Q: What is the target, and where does the binder sit on it?

A: It is a DUF2591 domain-containing protein. The binder, a nanobody, sits against its strands and neighbouring helices and loops. Every structure and effect on binding described here is computed, not measured.

Q: Here is the target sequence: MKAHKHAALMLQYAQDAAETDSPWERWEFEVKSGVWCNLSEHPAWLENKNYRRKPQVIRVGRHEFPKPISEALEIGMKYWFITFSEDLGEFAPFRVPWNGDKVDKAYLDSRVIHLTESAAQAHADVLNAICQGDVE

And the starting nanobody: EVQLVESGGGVVQPGGSLRLSCAASGFTFRRYGMSWVRQAPGKGPEWVSSIYPVGGYTLYADSVKGRFTISRDNSKNTLYLQMNSLRPEDTALYYCAKEATAENLDGDYSSQGTLVTVSS

Here is the predicted structure of the unmutated complex.
Amino acid sequence: MKAHKHAALMLQYAQDAAETDSPWERWEFEVKSGVWCNLSEHPAWLENKNYRRKPQVIRVGRHEFPKPISEALEIGMKYWFITFSEDLGEFAPFRVPWNGDKVDKAYLDSRVIHLTESAAQAHADVLNAICQGDVE
Amino acid sequence: EVQLVESGGGVVQPGGSLRLSCAASGFTFRRYGMSWVRQAPGKGPEWVSSIYPVGGYTLYADSVKGRFTISRDNSKNTLYLQMNSLRPEDTALYYCAKEATAENLDGDYSSQGTLVTVSS
Repeated sequence: MKAHKHAALMLQYAQDAAETDSPWERWEFEVKSGVWCNLSEHPAWLENKNYRRKPQVIRVGRHEFPKPISEALEIGMKYWFITFSEDLGEFAPFRVPWNGDKVDKAYLDSRVIHLTESAAQAHADVLNAICQGDVE
Repeated sequence: EVQLVESGGGVVQPGGSLRLSCAASGFTFRRYGMSWVRQAPGKGPEWVSSIYPVGGYTLYADSVKGRFTISRDNSKNTLYLQMNSLRPEDTALYYCAKEATAENLDGDYSSQGTLVTVSS
């Protein structure tokens, strides 16, 4: 017996399905190399198709940024957090490893951490826009 | 390419002081946490201290608390370690590292290290 090609993704999808009536809205499939499209229904999990979970987003007016991480990371895993930088005069992303200490957990609870620079930068850009009154 | 070049090691008597420096290039220094890691002769690497890129947050191994002070100057891309009240057990090769932690020593390290010898 061998596992289905998409078994690990199907487990993630089941978790989404426990949270929403339309879990496919969080997923996309590859229509050609490098080109991904939204799903409109439960995936068939075809072995000749590639699927991926798209990041969930938070919206503020016309702005959006990927949803911050909400669960603790493994020790040593590197992540990006957003804070105000006096040197830059704005909110910016910074990268540190997860130590499991109270500072890491405070950042997690404040919803300011991401696994990628691009997600963290998008979040920082929205915070800076909000501070300038650009919320519509 | 990440490049880390440390200096400031030497021979000092017990109770003495040294200041180590680490010049960084090849990455945006102000965005990353930095660490000092040491390796005594015949022993594995030991995390010494870390500093966050912002906020002034510092972490120390229990063996060096109150004696060592980590700092950084983001305008000069430089990491520092002020070592006071040095003891013979502080004798080691000291490396600066990008992003290493107490629990996971993975990171980008300086290639040579700077030797600190504490002896009478």

Which residues meet?

A: Numbering runs sequentially along each chain, without an antibody scheme. Binder Arg31 and Gly33 form backbone hydrogen bonds with target Arg95, in the strand spanning Ala92 to Pro97. Binder Tyr52 reaches the target helix bearing Val103 and Asp104, while binder Glu99, Thr101 and Glu103 lie against target Lys78, Pro97 and Ile75, respectively.

Q: What does the binder mutation Glu103→Tyr do?

A: The modelled interface improves, and this becomes the current lead. Both side chains rest against target Ile75, so the contacts alone don't explain the gain. Removing a charge beside that hydrophobic residue may help.

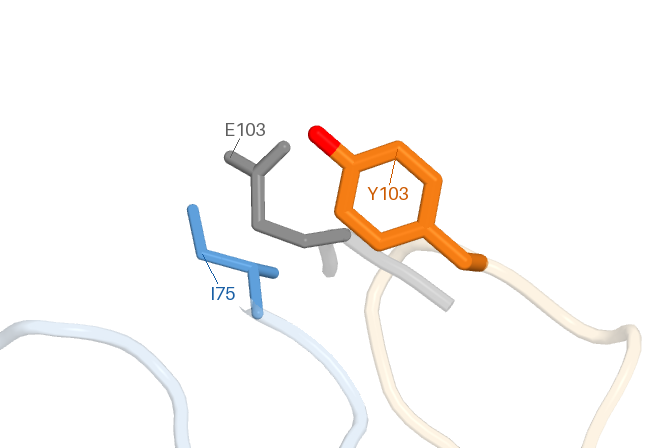
Glu103→Tyr beside target Ile75, with the old binder laid onto the new pose, the old side chain gray, the new orange and the target blue. Only one of the repeated predictions is pictured each time, with dashes for its possible hydrogen bonds; only those that persist from model to model count as bonds in the text.

Q: With Tyr103 in place, what about Arg31→Ser?

A: That is a predicted loss. Serine keeps the backbone hydrogen bond with target Arg95 but gives up arginine's packing against target Pro93, probably because it is too short. Arg31 stays.

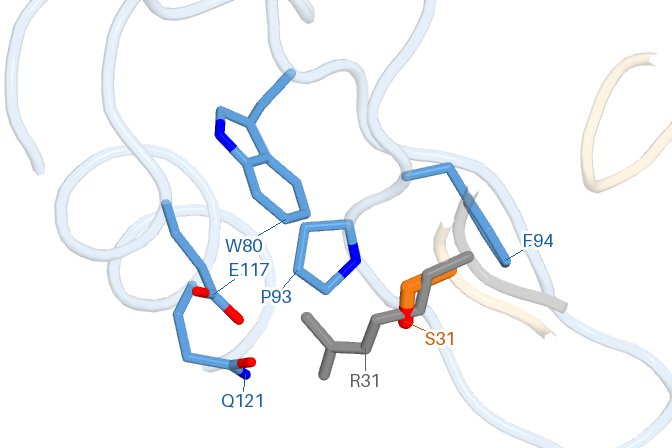
Arg31→Ser, with target Trp80, Pro93, Phe94, Glu117 and Gln121.

Q: How does Thr101→Phe fare?

A: It brings a predicted gain and joins Tyr103 in the current lead. Threonine touches target Pro97, whereas phenylalanine covers Val96 as well. A broad nonpolar ring plausibly suits this hydrophobic stretch of strand. Binder Asp106 also gains a backbone hydrogen bond to target Lys78.

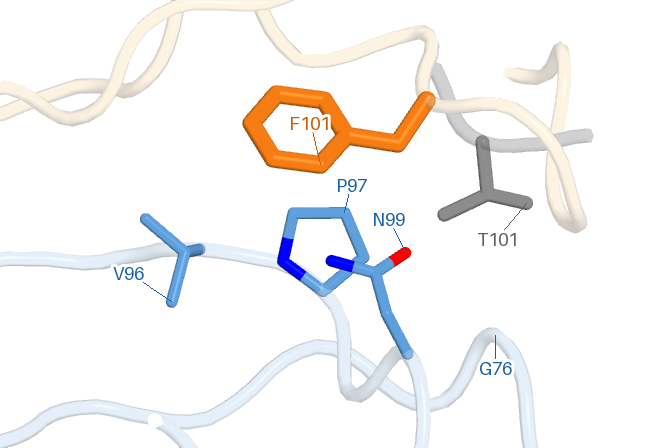
Thr101→Phe, with target Gly76, Val96, Pro97 and Asn99.

Q: And Tyr52→Thr?

A: The modelled interface deteriorates sharply. Tyrosine lies against target Phe81, Val96 and Val103 and hydrogen-bonds to Asp104. Threonine only grazes Val96, apparently lacking the reach to fill this space between strands and helix. Tyr52 is kept.

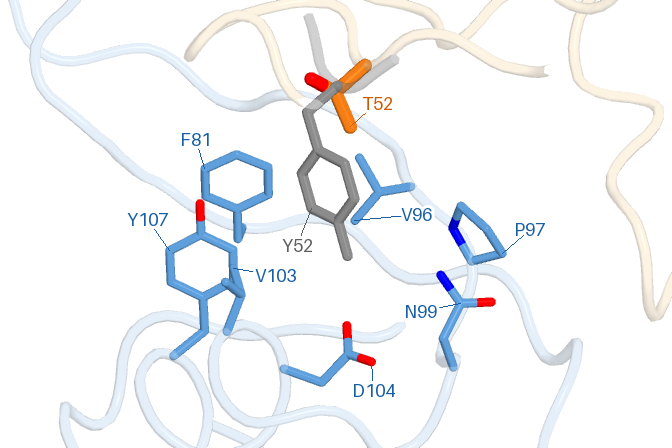
Tyr52→Thr, with target Phe81, Val96, Val103 and Asp104.

Q: What happens with Arg31→Trp?

A: A large predicted loss follows, so arginine remains. Tryptophan meets target Phe94 and keeps the backbone bond to Arg95, but loses the packing and hydrogen bond that arginine makes with Pro93. Binder Tyr32 also leaves target Trp80, and binder Gly33 loses its backbone bond to target Arg95. The bulky ring may displace the loop from the strand.

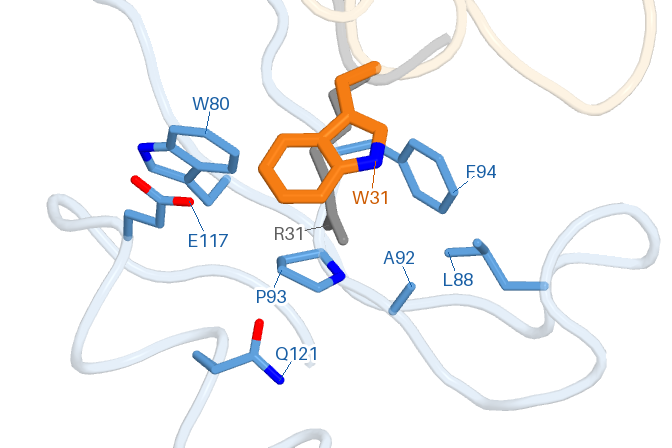
Arg31→Trp, with target Trp80, Leu88, Pro93 and Phe94.

Q: What comes of Gly33→Tyr?

A: The prediction is essentially unchanged, and glycine stays. Tyrosine preserves the backbone bond to target Arg95 and adds packing against Val96 and Pro97. However, binder Tyr52 trades target Val103 and Asp104 for Pro97, and binder Val54 loses target Phe81. The new contacts seem to offset the lost ones.

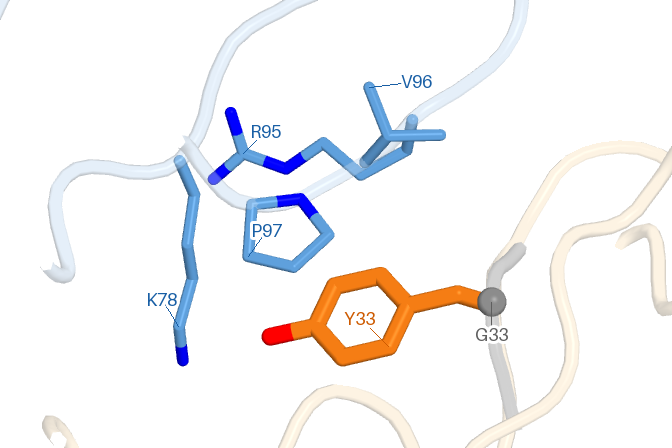
Gly33→Tyr, with target Lys78, Arg95, Val96 and Pro97.

Q: How about Tyr103→Gly?

A: The modelled interface holds level, so the current lead keeps tyrosine. Glycine only brushes target Ile75 and Asn99, and binder Asp106 loses its bond to target Lys78. This suggests that the earlier gain at binder position 103 owes more to removing glutamate than to adding a ring.

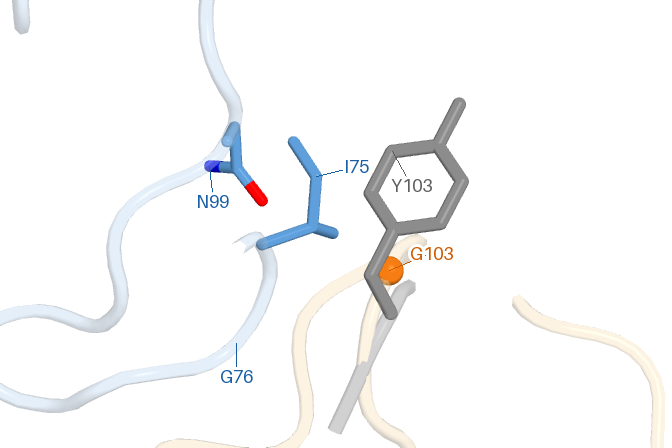
Tyr103→Gly, with target Ile75, Gly76 and Asn99.

Q: What is the effect of Glu99→Leu?

A: The predicted loss is large, and the mutation is dropped. Glutamate lies against target Lys78 and forms a salt bridge with Arg95, which leucine cannot do. The variant has no reliable modelled placement, so blaming the missing charge pair is only an inference.

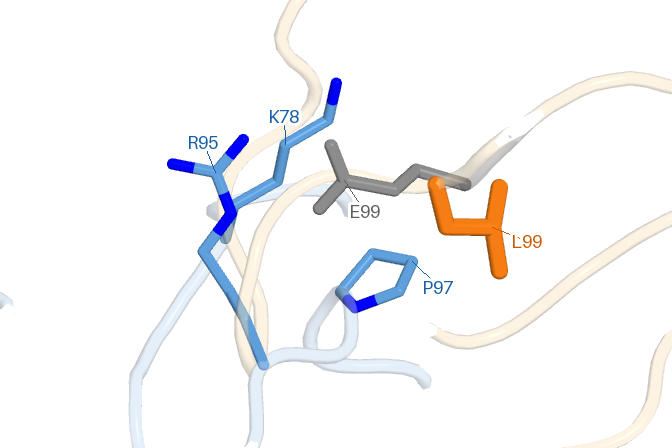
Glu99→Leu laid onto the earlier design's pose, with target Lys78, Arg95 and Pro97.

Q: And Arg30→Thr?

A: This step makes no appreciable predicted difference, and Arg30 stays. Arginine rests on target Leu88, while threonine just skims Asp87 and Phe94. Binder Phe101 also slips off target Val96. Neither lost contact appears decisive here.

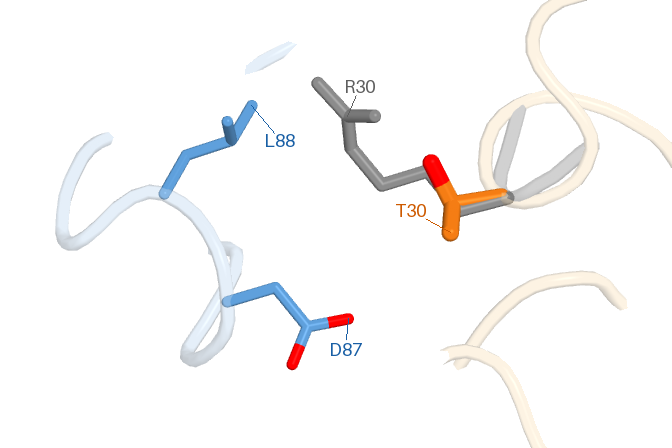
Arg30→Thr, with target Asp87 and Leu88.

Q: What does Tyr52→Lys give?

A: It gives a large predicted loss and is set aside. Lysine still touches target Val96 and Val103 and forms salt bridges with Asp101 and Asp104, but the Phe81 contact disappears. Those charge pairs may not repay the cost of stripping water from a flexible, charged side chain and losing the ring's packing.

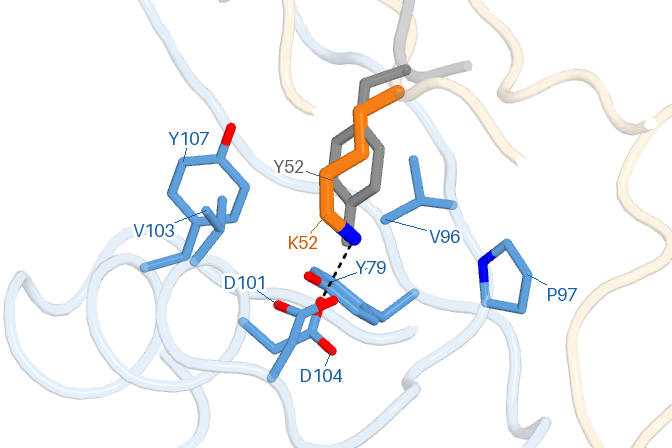
Tyr52→Lys, with target Val96, Asp101, Val103 and Asp104.

Q: How does Glu99→Trp compare with the current lead?

A: The modelled interface deteriorates, so glutamate stays. Tryptophan finds target Val96, Pro97 and Asn99 but abandons Lys78 and the salt bridge to Arg95. Binder Tyr32 and Phe101 lose packing too. As with leucine, a neutral side chain seems a poor substitute for an acid facing these basic residues.

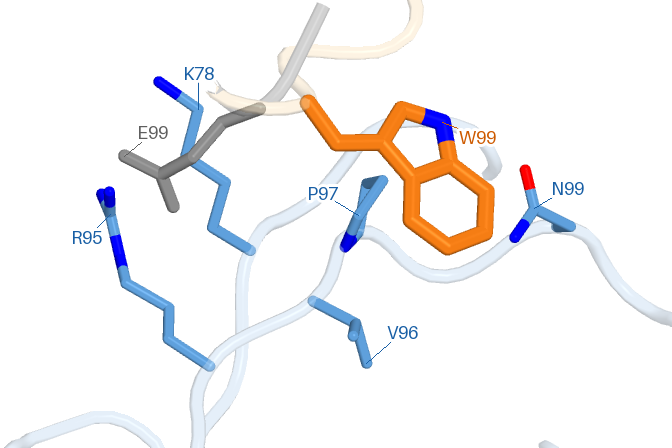
Glu99→Trp, with target Lys78, Arg95, Val96, Pro97 and Asn99.

Q: What about Phe101→Leu?

A: The result is a predicted loss, and phenylalanine is retained. Leucine keeps target Pro97 but exchanges Val96 for Asn99, and the bond from binder Asp106 to target Lys78 goes. Each of those contacts also vanishes in a neutral step, so the ring's overall fit may matter more than either alone.

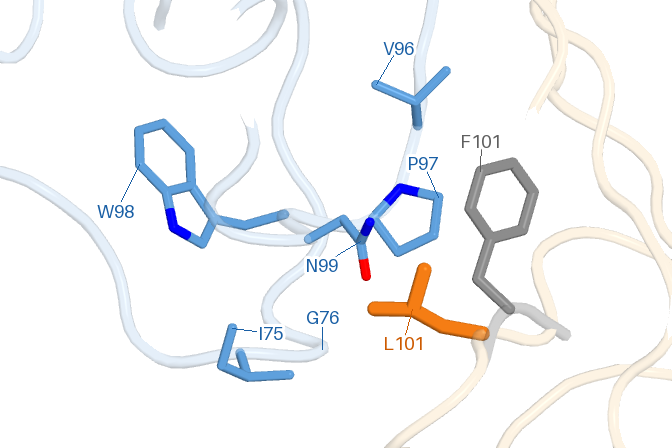
Phe101→Leu, with target Val96, Pro97, Trp98 and Asn99.

Q: And Tyr103→Leu?

A: The modelled interface is about as good as before, and Tyr103 carries on. Leucine sits against target Ile75 as tyrosine does, consistent with this position accepting quite different uncharged residues.

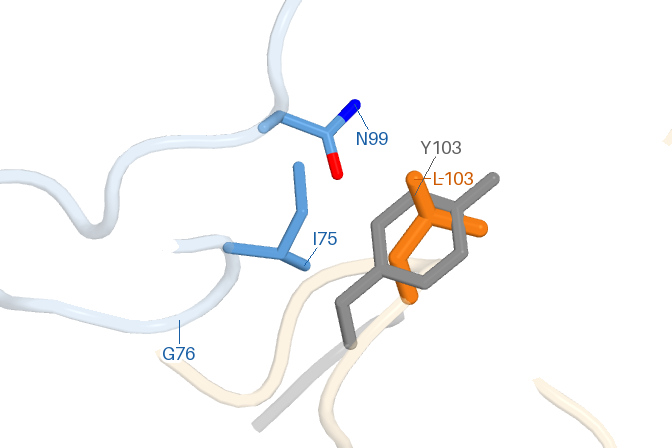
Tyr103→Leu, with target Ile75, Gly76 and Asn99.

Q: What follows from Gly107→Asp?

A: A predicted loss, so glycine remains. It only just reaches target Lys78, and aspartate makes no lasting contact with the target. Neighbouring binder Asp106 loses its backbone bond to Lys78. The contacts don't settle the cause, though glycine may allow a loop shape that aspartate disfavors.

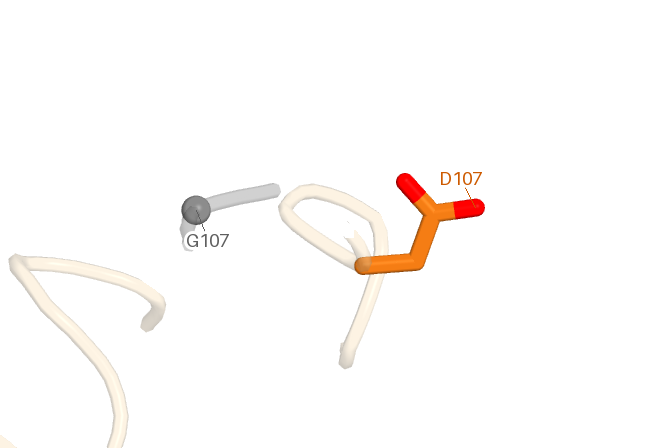
Gly107→Asp, with the old binder laid onto the new pose and no target residue near enough to draw.

Q: How does Tyr52→Leu turn out?

A: The modelled interface deteriorates, though less than with threonine or lysine, and tyrosine stays. Leucine holds target Val96 but loses Phe81, Val103 and the hydrogen bond to Asp104. Binder Gly33 also loses its backbone bond to target Arg95. Hydrophobicity alone apparently cannot replace tyrosine's long ring and polar tip.

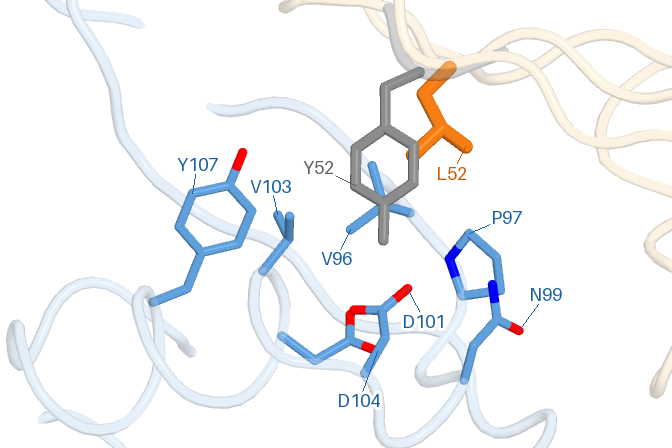
Tyr52→Leu, with target Val96, Val103, Asp104 and Tyr107.

Q: What does Val54→His do?

A: The prediction hardly moves, and valine is kept. Valine nestles against target Phe81, Thr83 and Phe94, whereas histidine makes only glancing contact with Phe81, Thr83 and Tyr107. The contacts don't explain why the looser packing is tolerated.

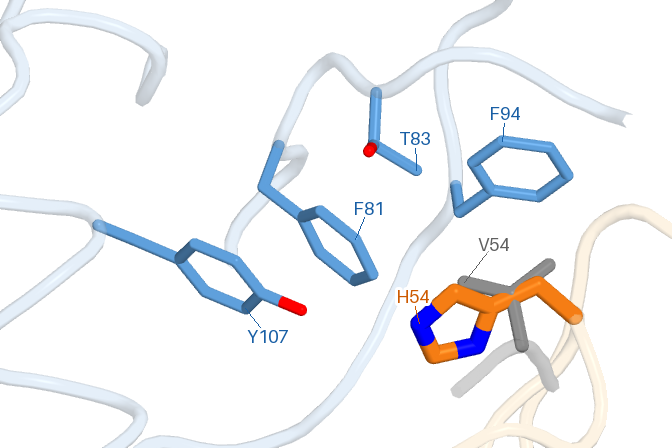
Val54→His, with target Phe81, Thr83, Phe94 and Tyr107.

Q: Which design is best overall?

A: The one carrying Glu103→Tyr + Thr101→Phe. It shows a large predicted gain over the start, with moderate confidence in its modelled interface.

Its sequence is: EVQLVESGGGVVQPGGSLRLSCAASGFTFRRYGMSWVRQAPGKGPEWVSSIYPVGGYTLYADSVKGRFTISRDNSKNTLYLQMNSLRPEDTALYYCAKEAFAYNLDGDYSSQGTLVTVSS

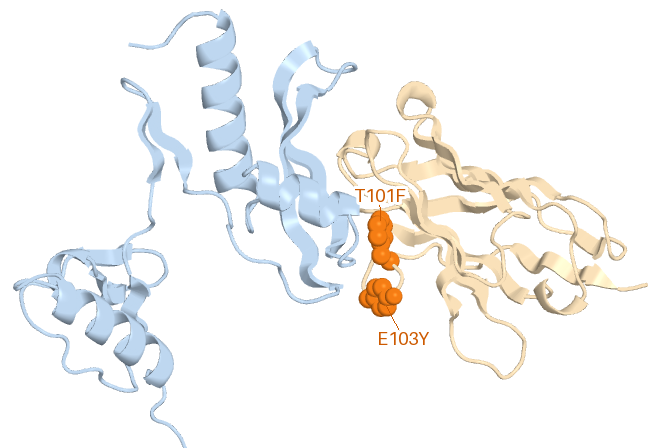
The whole final complex, with the target pale blue, the binder pale orange and the side chains from Glu103→Tyr + Thr101→Phe as orange spheres.

Q: What does this target want from a binder?

A: The predictions favor a binder that pairs its backbone with target Arg95 through positions 31 and 33, then covers the surface around that strand. At binder position 31 they prefer arginine, which reaches target Pro93. At 52 they prefer tyrosine, combining a ring against target Phe81, Val96 and Val103 with a hydrogen bond to Asp104. Binder position 99 does best with glutamate facing target Lys78 and Arg95, and 101 with an aromatic ring over target Val96 and Pro97.

Binder position 103 appears to favor an uncharged residue, with little regard to size, while 30, 33 and 54 each tolerate the one replacement tried. On the binder, the predictions argue against serine or tryptophan at 31, smaller or positively charged residues at 52, hydrophobic residues at 99, threonine or leucine at 101, glutamate at 103 and aspartate in place of Gly107.